Engineer: The target is a DinB-like domain-containing protein from Planctomycetota, possibly just one domain of it: MHAKDAIRSAYQLSRMVTTSYFSDLTDQELLTRPGKGCNHVAWQLGHLISSECGLLNSVAPGFAVELPEGFAEKHSKENTASDDPADFATKDEYLAYFEKLQEAAFKALDALSDEDLAKEAPEHLQQICPNVGTVFVLIATHPMMHAGQFVPVRRSLDKPVVI

The starting design is a 76-residue minibinder: SEFLDRTQRLLDKLARGEDVDEAIRQFEELADQAARGEGLTEADRKEGGAQVSRFYKANPEKQYPVVNQLHMNLVL

This is the structural model for those sequences.
Amino acid sequence: MHAKDAIRSAYQLSRMVTTSYFSDLTDQELLTRPGKGCNHVAWQLGHLISSECGLLNSVAPGFAVELPEGFAEKHSKENTASDDPADFATKDEYLAYFEKLQEAAFKALDALSDEDLAKEAPEHLQQICPNVGTVFVLIATHPMMHAGQFVPVRRSLDKPVVI
Amino acid sequence: SEFLDRTQRLLDKLARGEDVDEAIRQFEELADQAARGEGLTEADRKEGGAQVSRFYKANPEKQYPVVNQLHMNLVL
């Protein structure tokens, strides 16, 4: 198995888990927090979207999805206290962004050679991503850090938790 | 910035093995600040991430969970 195939498989697994946990929620339900001091689902989804665009731009400039003006700020760590529905997207908008993100990430991965993947990552990422290929591993796996937080939300809404 | 200056001073203490328990406690404050995003610019986040990356490059035998937490809060 090639490294790119493993990265695509991890990415698709994370996407399937993430979307399975939020796609049956209403827009209002996305504003549910998993617990005291935690971020609600909508913030976490936009954070994932914004973070993936930033990570992808750092290693494959020009491939990342263009986000609306203000989207990154509304999903920034400085806006975690907001419960204002006007700050966040709808469930269907988040689903559409995740589809576009996958297409963009896979096009970028297809365009890079194995030699390109072996090049050093940006210095600020190097502790966890020694090279470009491992930035794609981070892109693929970051959603799982957040998807696990959706389980308490689903429990509080009496929704099934299948994974 | 004050955040970056404090981060570097504490990383230097950890590298030298000086006041390690207190440095770890103070790092918890930095990790929490990074998690809240308060007072941090995008440039601060990148330079703070680079500070941590350089620390581990120079000290590959050291591992501090709170430094790792700070790094993740800065770059993700």

How does it sit?

Analyst: The structures and binding outcomes here are all predictions, with no experimental measurements behind them. The binder's third and fourth helices lie against the target stretch from Glu123 to Ile128. Its last residue, Leu76, reaches target Leu138, His142 and Met145, while its Arg45 and Asn73 sit by target Lys77.

Engineer: The first step is Gly37 to Arg, in a binder loop. What happens?

Analyst: Predicted binding is far weaker. Gly37 only grazes target Lys77 and Glu78, and the arginine variant has no reliable bound arrangement. The loop may need glycine's small size or backbone freedom.

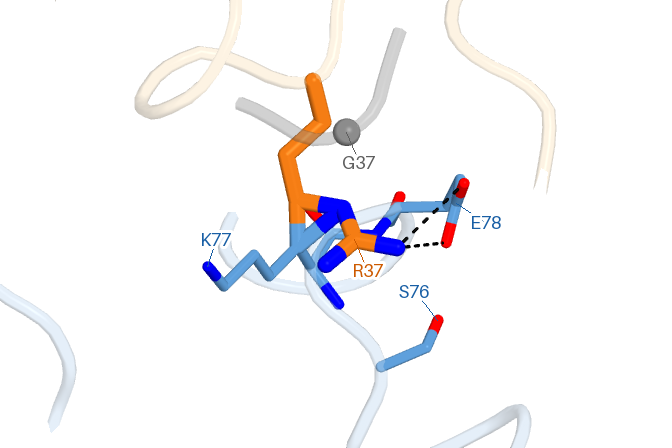
Gly37 to Arg near target Ser76, Lys77 and Glu78, with the old side chain gray, the new one orange and target residues blue. Throughout, dashed lines are the polar contacts of just the one model drawn; only those that persist from model to model count as bonds in the text.

Engineer: And Ser53 to Met, in the third helix?

Analyst: Predicted affinity is much lower. Serine hydrogen-bonds to the backbone of target Glu123 and Gln127, whereas with methionine the binder cannot be placed confidently. A long side chain probably lacks room so near the target backbone.

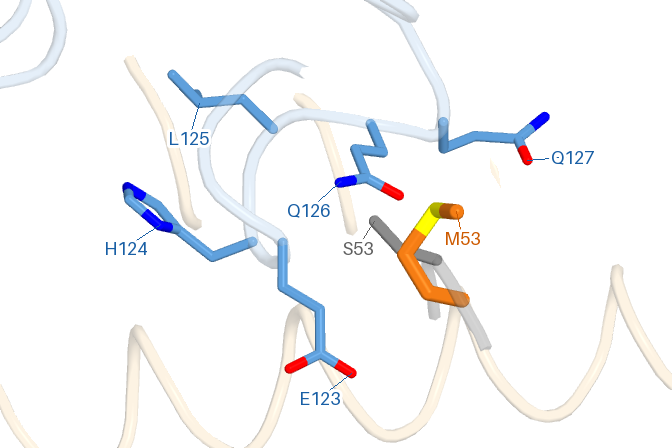
Ser53 to Met beside target Glu123 through Gln127.

Engineer: What about Gly37 to Ala together with Arg45 to Tyr, in the third helix?

Analyst: The pair is predicted to impair binding. Ala37 rests against target Lys77, and Tyr45 removes a positive charge near that lysine but hardly reaches it. Neither mutation can be blamed separately.

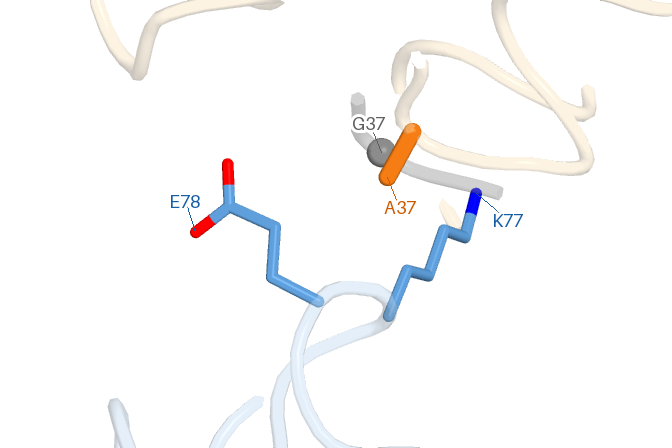
Gly37 to Ala with target Lys77 and Glu78.

Engineer: How does Ser53 to Ala fare?

Analyst: Predicted affinity is about the same, so the starting design remains the running best. Alanine gives up serine's hydrogen bonds and only brushes target Glu123, Gln126 and Gln127. This suggests that being small matters more here than making those bonds.

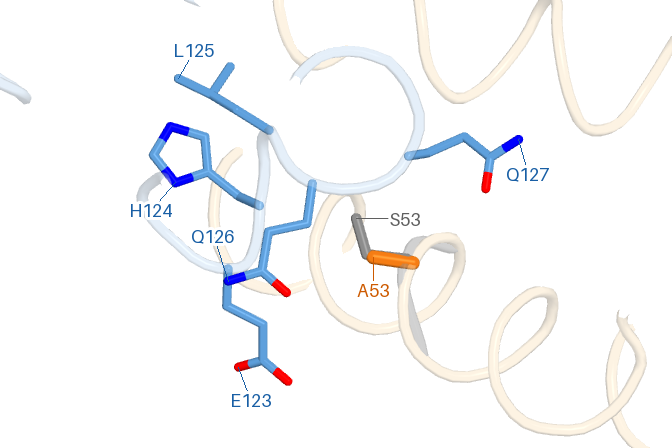
Ser53 to Ala beside target Glu123 through Gln127.

Engineer: What does His71 to Tyr do, in the fourth helix?

Analyst: Predicted binding is stronger, and this becomes the running best. Like histidine, tyrosine lies against target Gln127 and Ile128 and hydrogen-bonds to the backbone of His124, but it also bonds to the backbone of Leu125. That added reach plausibly outweighs binder Val75 losing its contact with Leu125.

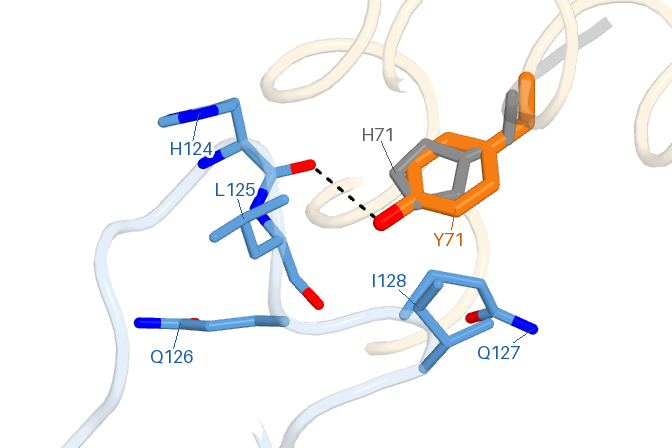
His71 to Tyr against target His124 through Ile128.

Engineer: With Tyr71 carried forward, what about Asn73 to Gln in the same helix?

Analyst: Predicted binding is essentially unchanged, and Asn73 stays. In this design asparagine only skims target Lys77, while glutamine hydrogen-bonds to it through both backbone and side chain. Binder Met72 loses its packing against target Ile128, which may offset the gain.

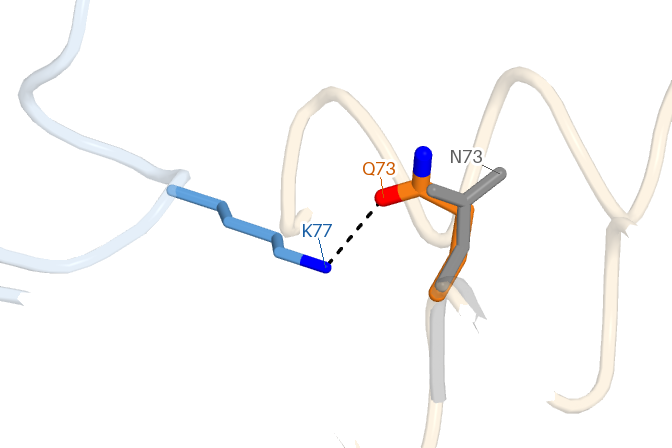
Asn73 to Gln beside target Lys77.

Engineer: And Asn68 to Gln, also in the fourth helix?

Analyst: Predicted affinity holds about level, so the mutation is not kept. Asparagine has no consistent target contact, glutamine hydrogen-bonds to target Gln127, and binder Tyr71 gains packing against target Leu125. The contacts don't explain why this brings no benefit.

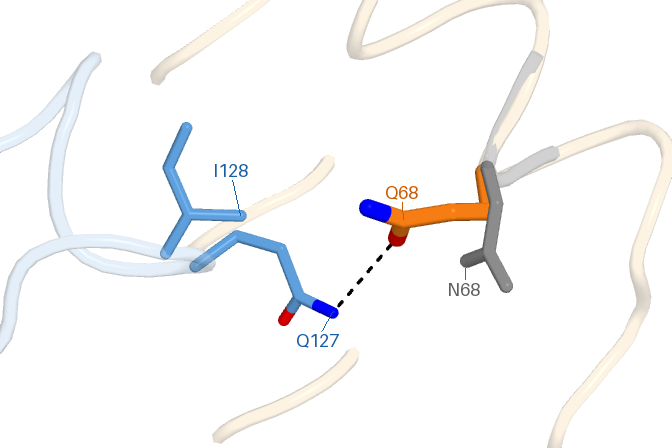
Asn68 to Gln near target Gln127 and Ile128.

Engineer: The next step is Val75 to Ile, near that helix's end.

Analyst: It is predicted to improve binding, and Ile75 joins Tyr71 in the running best. Valine packs only against target His124, while isoleucine also reaches Leu125 and Ile128. Its extra carbon likely fills space beside those nonpolar side chains. Binder Tyr71 also gains a hydrogen bond to the backbone of target Gln127.

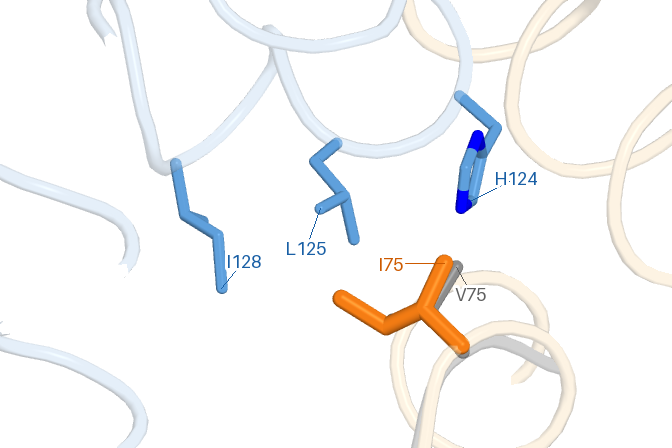
Val75 to Ile among target His124, Leu125 and Ile128.

Engineer: What comes of Tyr71 to Arg?

Analyst: Much weaker predicted binding. Arginine still lies against target Gln127 and Ile128, but loses tyrosine's hydrogen bonds to the backbone and its packing against Leu125. Binder Ala50 and Ser53 lose contacts too. A flexible, charged chain seems a poor substitute for the ring and its hydroxyl.

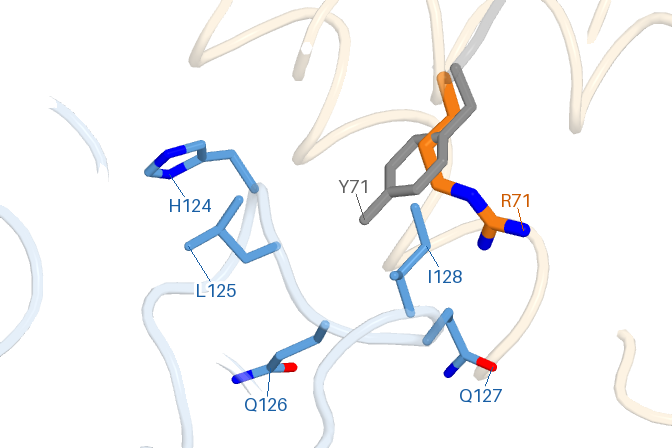
Tyr71 to Arg against target His124 through Ile128.

Engineer: How does Asn73 to Gln do now that Ile75 is present?

Analyst: Again predicted affinity hardly moves, and Asn73 stays. Both residues hydrogen-bond to target Lys77 through their backbone, and glutamine adds a side-chain bond. Such a bond may gain little over the ones these polar groups could make with water.

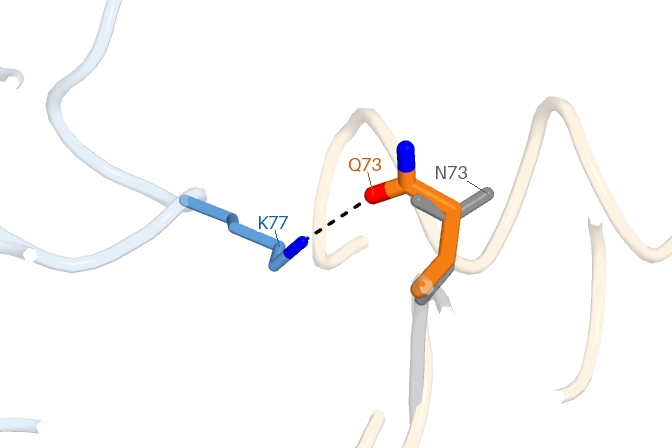
Asn73 to Gln with target Lys77.

Engineer: And Ser53 to Gln?

Analyst: Predicted affinity is far lower. Glutamine keeps contact with target Gln126 but loses the packing against Gln127 and the bonds to the Glu123 and Gln127 backbone. Since alanine sheds those bonds without a clear cost, bulk is the likelier problem, as with methionine.

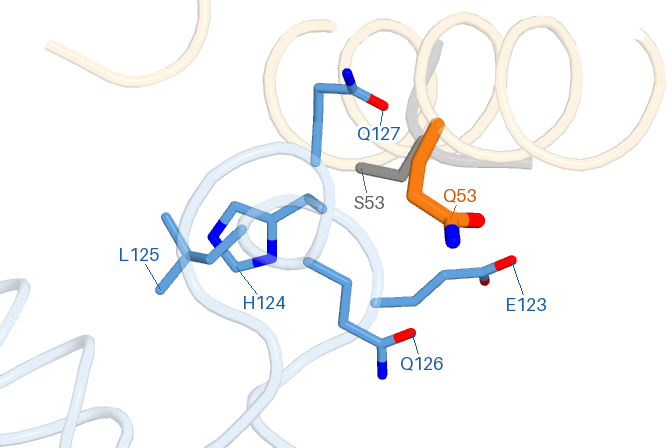
Ser53 to Gln beside target Glu123 through Gln127.

Engineer: What about Tyr71 to Thr?

Analyst: This mutation is predicted to impair binding. Of tyrosine's contacts, threonine retains only target Ile128, presumably being too short to span the rest. Binder Val52, Ser53 and Asn68 pick up contacts, apparently without making up the loss.

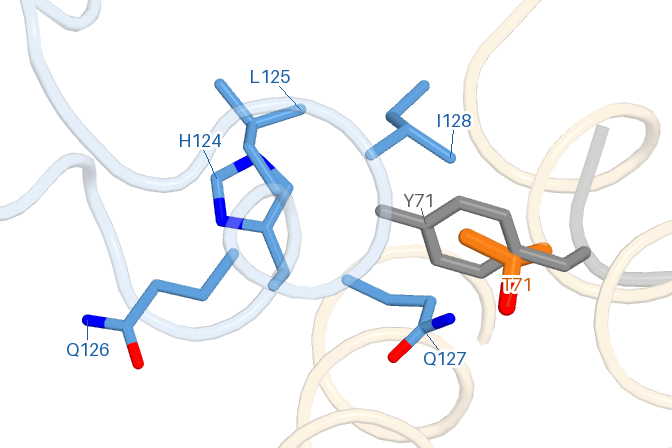
Tyr71 to Thr against target His124 through Ile128.

Engineer: Back in the loop, how does Gly37 to Asp fare?

Analyst: Predicted binding is weaker. Where glycine scarcely meets target Lys77 and Glu78, aspartate presses against both, bringing its negative charge near Glu78, and binder Arg45 loses its packing against Lys77. Repulsion may contribute, but positive arginine fares badly too, so a preference for glycine fits better than charge alone.

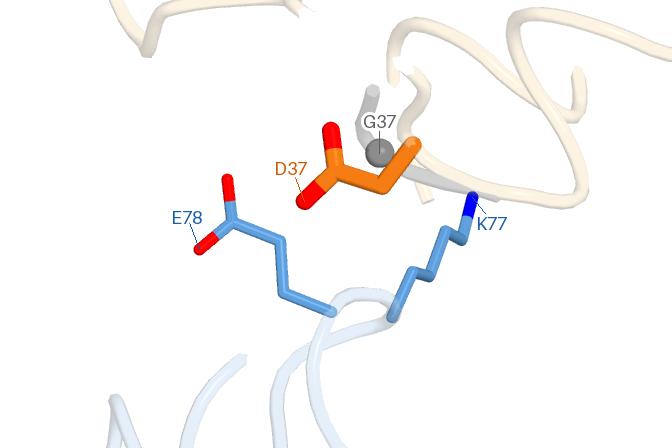
Gly37 to Asp with target Lys77 and Glu78.

Engineer: This step combines Arg45 to Glu with Tyr71 to Phe.

Analyst: Together they give lower predicted affinity. Glu45 replaces a like-charge pairing with a salt bridge to target Lys77, and binder Ala34 and Ser53 gain hydrogen bonds. Phe71 packs against target His124, Leu125, Gln127 and Ile128 but has no hydroxyl to bond with their backbone. That loss is a plausible cause, though neither mutation is isolated.

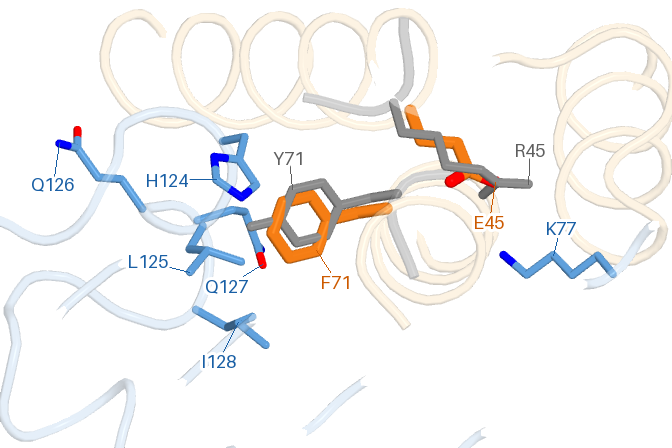
Tyr71 to Phe and Arg45 to Glu, with target Lys77 and His124 through Ile128.

Engineer: What does Arg54 to Lys do, in the third helix?

Analyst: Predicted binding comes out weaker. Lysine keeps the salt bridge with target Glu123 but loses arginine's packing against it. The broad, flat end of arginine appears to supply something beyond charge.

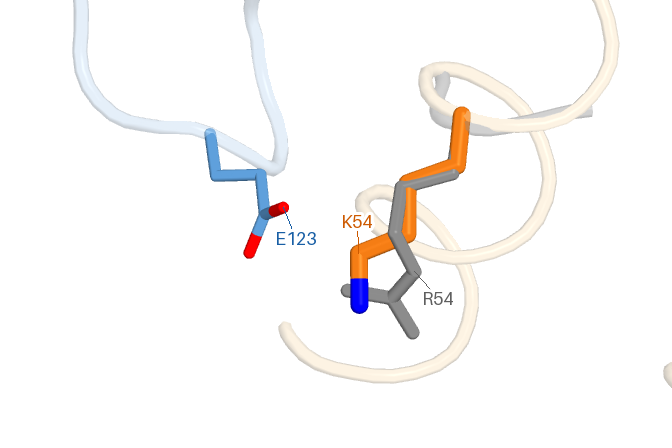
Arg54 to Lys beside target Glu123.

Engineer: And Leu76 to His, at the binder's tail?

Analyst: It is predicted to impair binding severely. Leucine nestles against target Leu138, His142 and Met145, and its backbone hydrogen-bonds to target His47. The histidine variant has no dependable placement, so its contacts are unknown, but a polar ring probably suits this largely nonpolar patch poorly.

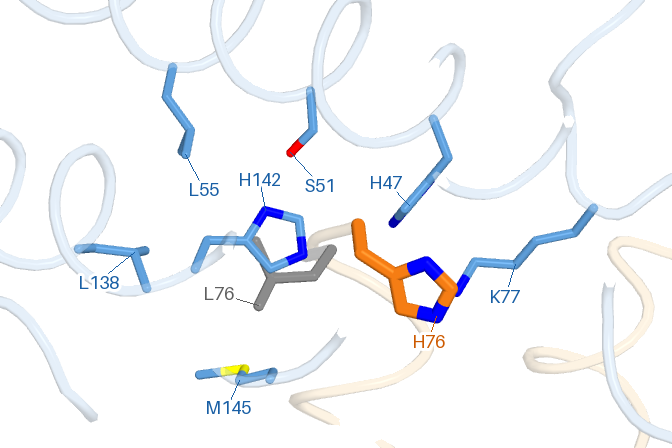
Leu76 to His, laid onto the earlier design's pose, with target residues including His47, Leu138, His142 and Met145.

Engineer: What about Ala35 to Glu in the second helix, with Lys46 to Ile in the third?

Analyst: Predicted affinity is higher, and both enter the running best. The contacts don't show why: binder position 35 still only grazes target Lys77, and position 46 still rests against target His124. Glutamate might attract the lysine from a distance, or isoleucine might offer a firmer nonpolar surface, but the credit belongs to the pair.

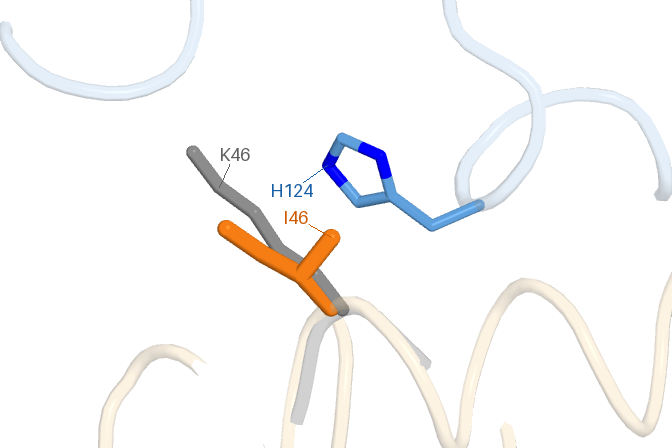
Lys46 to Ile beside target His124.

Engineer: How about Glu38 to His, in the loop, with Tyr71 to Lys?

Analyst: Predicted binding is weaker. Either residue at 38 makes only glancing contact with target Glu78. Lys71 bonds to the backbone of target His124 and Gln126, but loses tyrosine's bonds to Leu125 and Gln127 and its packing against Gln127. Other binder contacts shift both ways. Losing tyrosine fits the earlier steps as a cause, though His38 may contribute.

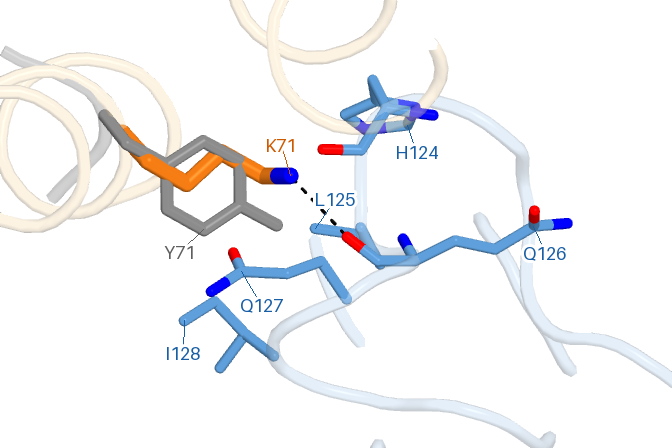
Tyr71 to Lys against target His124 through Ile128.

Engineer: And Arg54 to His with Ile75 to Thr?

Analyst: Predicted affinity is far lower. His54 loses the salt bridge and packing with target Glu123, and the smaller, polar Thr75 no longer packs against target Leu125 and Ile128. Binder Tyr71 and Met72 lose contacts as well. Either mutation, or both, could account for the drop.

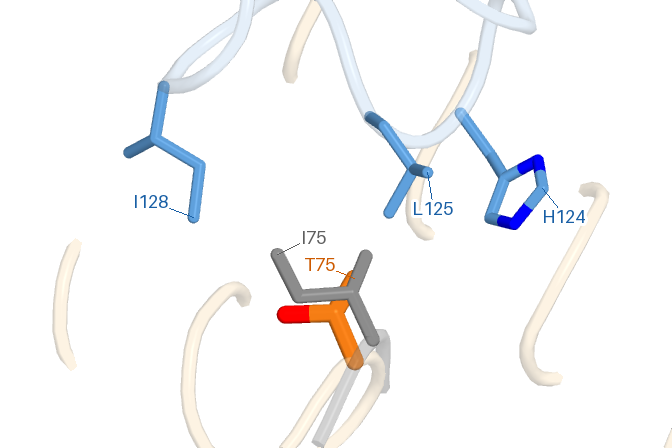
Ile75 to Thr among target His124, Leu125 and Ile128.

Engineer: Which design is best overall?

Analyst: The one carrying Ala35 to Glu, Lys46 to Ile, His71 to Tyr and Val75 to Ile. Its predicted binding is far stronger than the starting design's, and its interface is modelled with confidence.

Its sequence is: SEFLDRTQRLLDKLARGEDVDEAIRQFEELADQAERGEGLTEADRIEGGAQVSRFYKANPEKQYPVVNQLYMNLIL

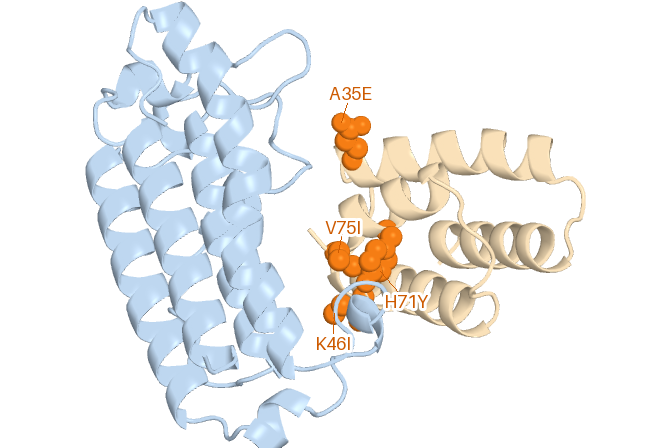
The whole final complex, with the target pale blue, the binder pale orange and side chains that differ from the start as orange spheres.

Engineer: So what does this target want from a binder?

Analyst: The predictions favor a close fit along target Glu123 to Ile128. That means tyrosine at binder position 71, combining ring packing with hydrogen bonds to the target backbone, isoleucine at 75 against target Leu125 and Ile128, and arginine at 54 to both pair with and pack against target Glu123. They also favor leucine at 76 for the patch around target Leu138 and Met145, a small serine or alanine at 53, and glycine at 37. Binder Glu35 and Ile46 are supported only as a pair.

They argue against long side chains at 53, replacing the loop's Gly37, short or positively charged residues at 71, and histidine at 76. Threonine at 75 is suspect too, though it appears only alongside another mutation. Extra hydrogen bonds from glutamine at 68 or 73 leave predicted affinity about where it is.